# An antibody Fv against the S1 motif of bS1

This site asks a binder to cover exposed aromatic and aliphatic side chains while accommodating the arginines and aspartate that lie among them. It spans strands and a loop of an S1 motif domain from *Staphylococcus aureus* small ribosomal subunit protein bS1. All structures and effects described here come from a structure prediction model, with no binding measurements behind them.

Target sequence: GDVIDGKVARLTQFGAFIDIGGVDGLVHVSELSHEHVQTPEEVVSIGQDVKVKIKSIDRDTERISLSIK

Starting Fv: VH: QVQLQESGPGLVKPSQTLSLTCSFSGFSKVKTLHHYGWIRQPSGKGLEWLAHIDHVDSPTYNPSLKSRLTISKDTSKNQVSLKITSVTAADTAVYFCAHLDLFRVAFDYWGQGTLVTVSS VL: DIQMTQSTSSLSASVGDRVTITCRASQSIYDFLNWYQQKPGKAVKLLIYYASKLQSGVPSRFSGSGSGTDYTLTISSLQQEDFATYFCQQTDSPTLTFGQGTKLEIK

Numbering runs sequentially along each chain, without an antibody scheme. At the start, heavy-chain CDR-H3 lies across target T12, F14, F17, L26 and R63. CDR-H1 reaches target D58, CDR-H2 meets target H28, and the light chain contacts target R10, T12 and Q13. Each design is compared with the parent, the best design so far.

## The heavy-chain loops over the strands

Heavy-chain F103→K gives a large predicted loss. In the parent, this CDR-H3 phenylalanine rests against target F17, L26 and R63. With lysine, the model cannot place the antibody reliably. A flexible cation is probably a poor match for two hydrophobic side chains and an arginine.

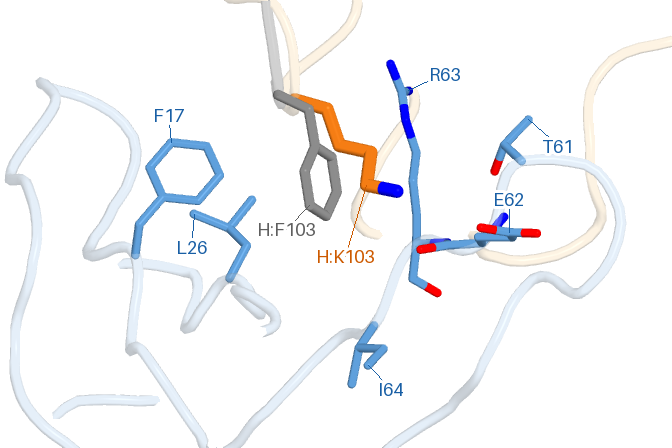
Heavy-chain F103→K overlaid on the parent's pose, with the old side chain gray, the new one orange, and target residues including F17, L26 and R63 blue. Here and below, any dashes link polar atoms that lie close in one sampled model; the discussion ignores those that don't recur across predictions.

With heavy-chain K31→N in CDR-H1, predicted affinity rises. The lysine has no consistent partner, and the asparagine only grazes target S56, D58 and R63. Elsewhere, heavy-chain F103 gains target I64, while heavy-chain T32, L33 and L102 lose their respective contacts with target S65, D58 and L26. Removing a positive charge near target R63 may help, though the contacts leave the cause unclear. This design becomes the parent.

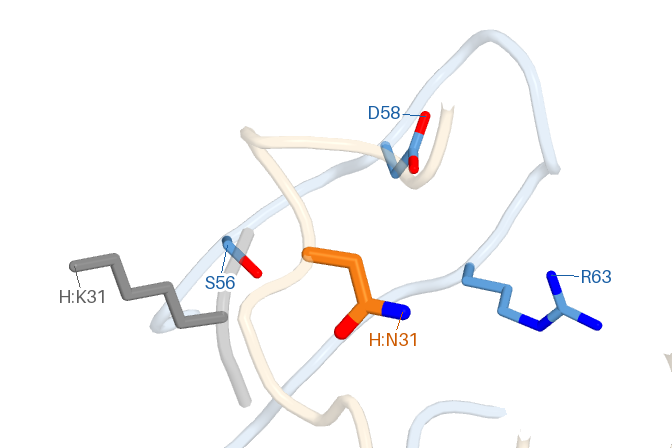
Heavy-chain K31→N near target S56, D58 and R63, with the previous binder overlaid on the new pose.

Heavy-chain F103→D ranks far lower. The parent's ring touches target F17, L26, R63 and I64, whereas the variant has no dependable binding geometry. Aspartate could in principle pair with the arginine, but burying a short, charged group among nonpolar neighbours is likely to cost more than that would return.

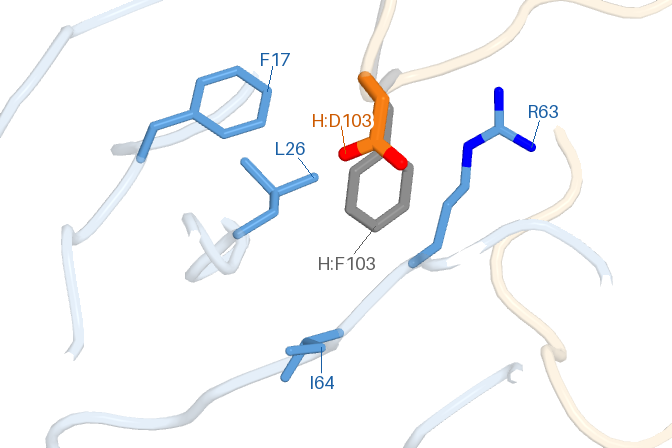
Heavy-chain F103→D overlaid on the parent's pose beside target F17, L26, R63 and I64.

Predicted affinity falls with heavy-chain V105→N in CDR-H3. Valine contacts both target T12 and F14. Asparagine keeps only F14, although heavy-chain L102 regains target L26. The polar amide presumably makes a poorer cover for the aromatic ring than a hydrocarbon does.

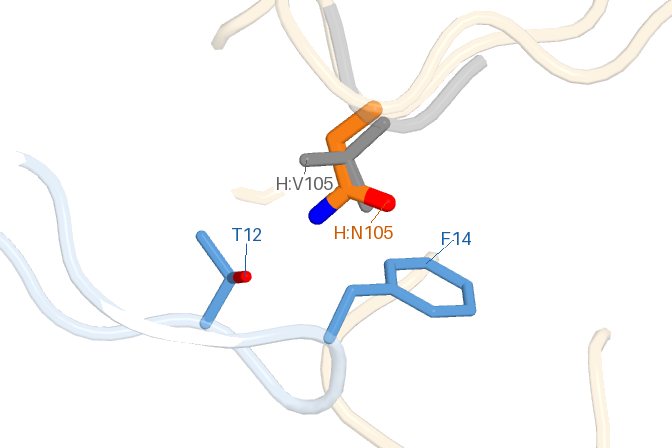
Heavy-chain V105→N beside target T12 and F14.

Heavy-chain L33→F in CDR-H1 is less likely to bind, by the model. Leucine only brushes target L26 and S65, while phenylalanine presses against target H28 and S65. Heavy-chain L102 picks up target L26, but heavy-chain F103 loses target I64. The added bulk may improve local packing at the expense of how CDR-H3 sits.

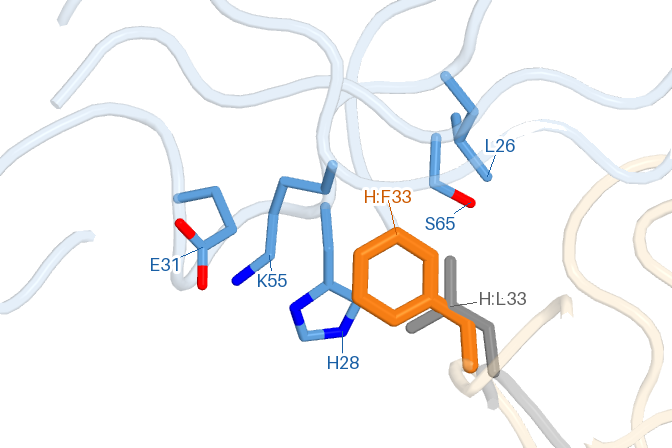
Heavy-chain L33→F among target L26, H28 and S65.

For heavy-chain F103→I, predicted affinity falls sharply. The model finds no trustworthy arrangement to replace the ring's contacts with target F17, L26, R63 and I64. Isoleucine is hydrophobic but smaller and branched near the backbone, which suggests that nonpolar character alone is insufficient here.

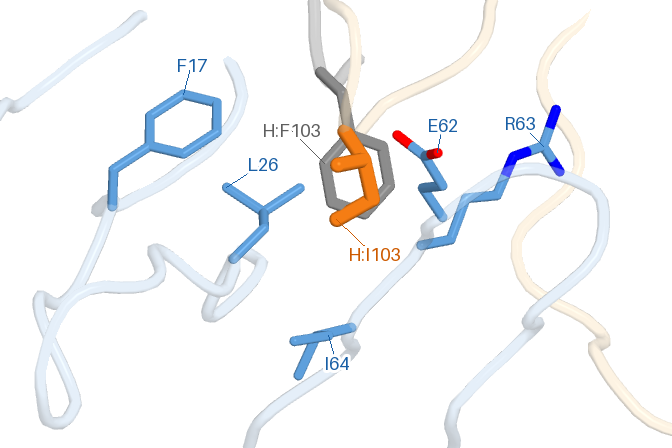
Heavy-chain F103→I with target F17, L26, R63 and I64.

Heavy-chain S28→R in CDR-H1 leaves predicted affinity about level. Serine hydrogen-bonds to target D58. Arginine lies against target D58 and D60 and forms salt bridges with both, while heavy-chain H52 loses target F14. Surface ion pairs often barely repay the cost of shedding water and ordering a long side chain, which may apply here. The parent keeps serine.

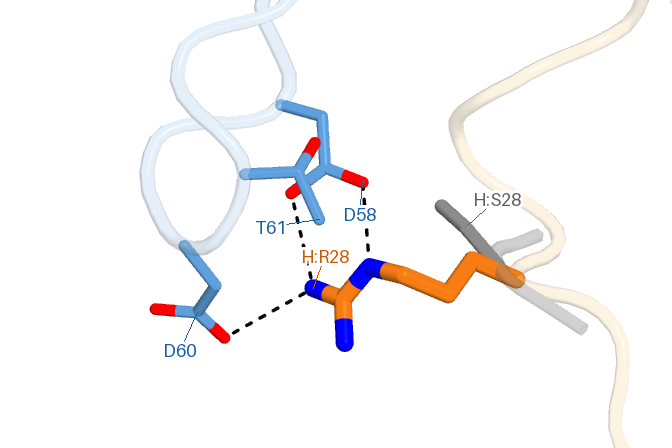
Heavy-chain S28→R near target D58, D60 and T61.

## The light-chain edge and CDR-H3

Light-chain F32→D in CDR-L1 brings a predicted gain. The ring's contact with target T12 gives way to a salt bridge between aspartate and target R10. Heavy-chain H35 also gains target F14, and heavy-chain F103 loses target F17. Complementing the arginine's charge appears to be worth more than covering a small, polar threonine. The change is carried forward.

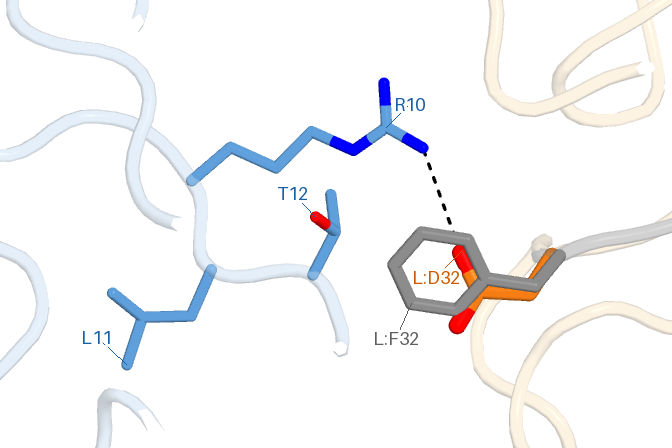
Light-chain F32→D beside target R10, L11 and T12.

Heavy-chain F103→Q is far less likely to bind, by the model. Glutamine stays against target R63 and hydrogen-bonds to the backbone of target D24 and I64, but gives up the ring's packing with target L26 and I64. Heavy-chain N31, L102 and R104 gain contacts, while heavy-chain V105 loses target T12. The new hydrogen bonds apparently cannot replace buried aromatic surface.

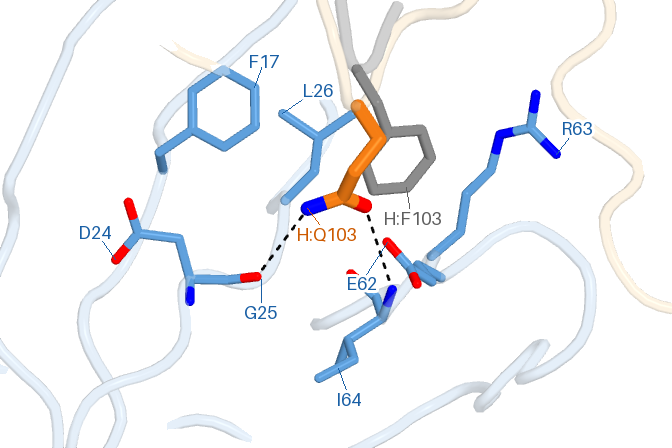
Heavy-chain F103→Q among target D24, L26, R63 and I64.

The design with heavy-chain V105→P ranks higher. Proline retains valine's contact with target F14 and drops the one with target T12, and neighbouring heavy-chain R104 gains a backbone hydrogen bond to target R10. Proline is nonpolar and restricts the backbone, so it may hold the loop in a shape suited to that bond. This is the new parent.

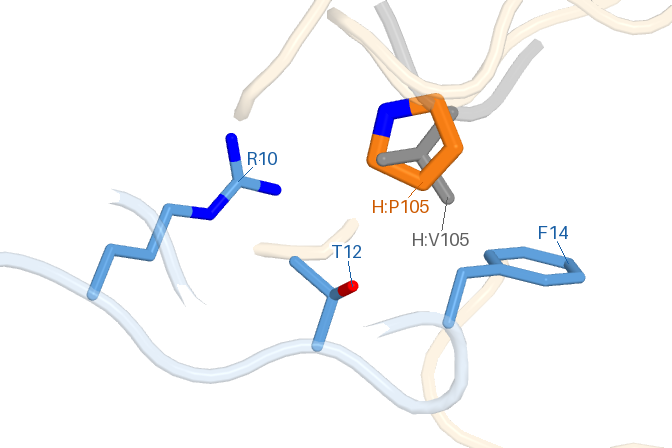
Heavy-chain V105→P with target R10, T12 and F14.

A large predicted loss follows heavy-chain P105→D. Aspartate forms a salt bridge with target R10 but abandons proline's contact with target F14. Backbone hydrogen bonds disappear too, from heavy-chain R104 to target R10 and from light-chain T91 and S93 to target Q13. Since light-chain D32 already pairs with that arginine, another acid probably adds little while disturbing its surroundings.

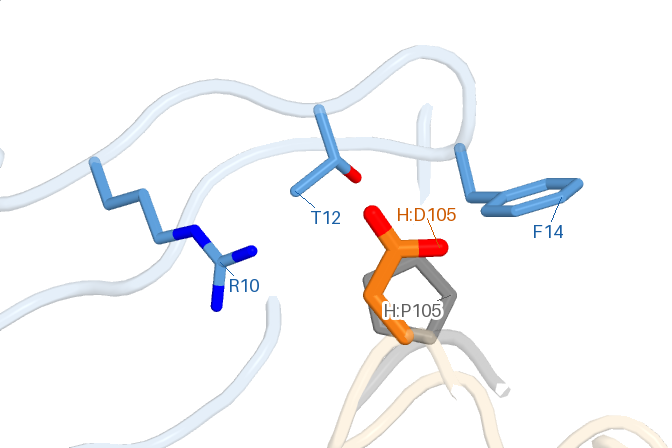
Heavy-chain P105→D near target R10, T12 and F14.

## Around target H28 and L26

Heavy-chain H35→V in CDR-H1 ranks about the same as the parent. The histidine makes only glancing contact with target F14 and H28 in this parent, and valine has no lasting contact at all. The position seems to contribute little, and histidine stays.

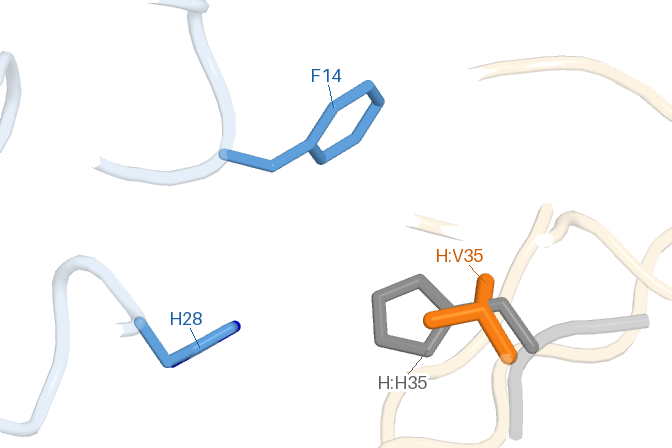
Heavy-chain H35→V with target F14 and H28.

Predicted affinity falls steeply with heavy-chain F103→L. Leucine keeps target L26 and R63 and exchanges target I64 for F17. Among other shifts, heavy-chain D108 gains a salt bridge with target R63 and heavy-chain V30 loses target D58. These contacts do not explain so large an effect, though leucine may lack the broad, flat face this patch seems to favor.

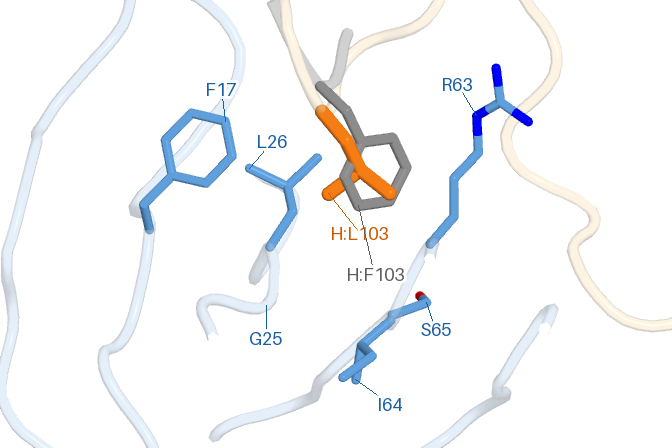
Heavy-chain F103→L among target F17, L26, R63 and I64.

Heavy-chain H55→Y in CDR-H2 ranks lower. Both rings rest on target H28, and tyrosine adds a hydrogen bond to target S30. No contact is lost to account for the result, although the larger ring may fit less comfortably.

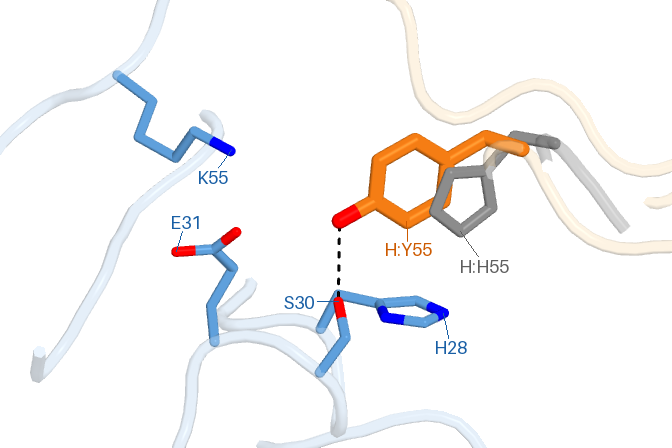
Heavy-chain H55→Y beside target H28 and S30.

Heavy-chain F103→P produces a large predicted loss. The parent's ring spans target L26, R63 and I64, while the variant's placement is too uncertain to assign contacts. Proline probably lacks the reach for this patch and may also distort the loop.

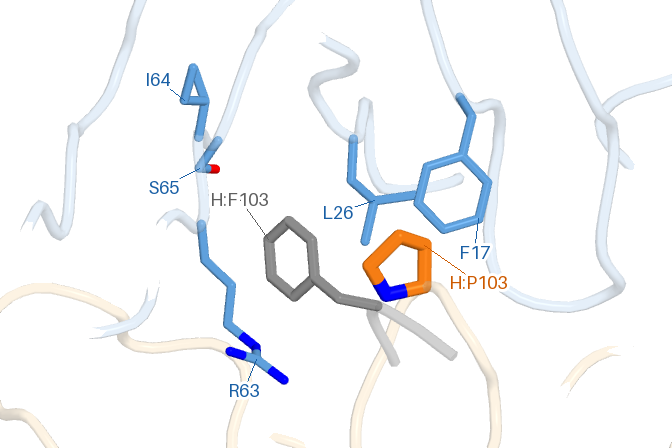
Heavy-chain F103→P overlaid on the parent's pose near target L26, R63 and I64.

## The whole interface

The best design carries heavy-chain K31→N + heavy-chain V105→P + light-chain F32→D. It ranks far higher than the start, and the model is confident in its interface.

Final Fv: VH: QVQLQESGPGLVKPSQTLSLTCSFSGFSKVNTLHHYGWIRQPSGKGLEWLAHIDHVDSPTYNPSLKSRLTISKDTSKNQVSLKITSVTAADTAVYFCAHLDLFRPAFDYWGQGTLVTVSS VL: DIQMTQSTSSLSASVGDRVTITCRASQSIYDDLNWYQQKPGKAVKLLIYYASKLQSGVPSRFSGSGSGTDYTLTISSLQQEDFATYFCQQTDSPTLTFGQGTKLEIK

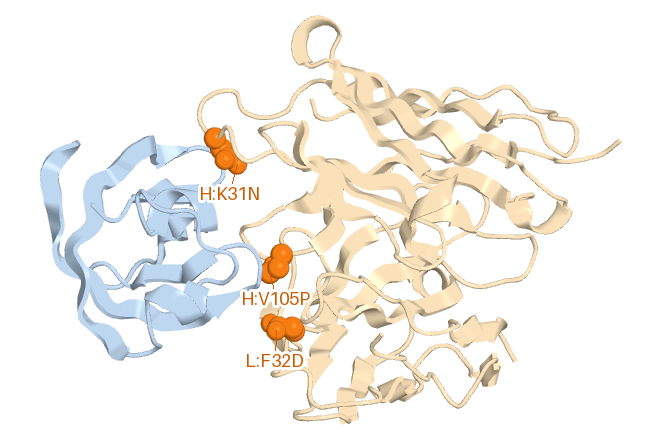
The final complex, with the target pale blue, the binder pale orange, and side chains that differ from the start as orange spheres.

The predictions favor, above all, phenylalanine at heavy-chain 103, against target L26, R63 and I64. Lysine, aspartate, glutamine, isoleucine, leucine and proline all bring large predicted losses, and other aromatics are untested. Target F14 is covered by heavy-chain L100, L102 and position 105, where proline ranks above valine and where asparagine and especially aspartate are best avoided.

Around this nonpolar centre, the favored design gives both target arginines an acidic partner: light-chain D32 for R10 and heavy-chain D101 for R63. It has neutral asparagine rather than lysine at heavy-chain 31, and it preserves the backbone hydrogen bonds to target R10 and Q13. Extra contacts alone are a poor guide, since arginine at heavy-chain 28 brings no predicted gain, and the bulkier phenylalanine at heavy-chain 33 and tyrosine at heavy-chain 55 both rank lower.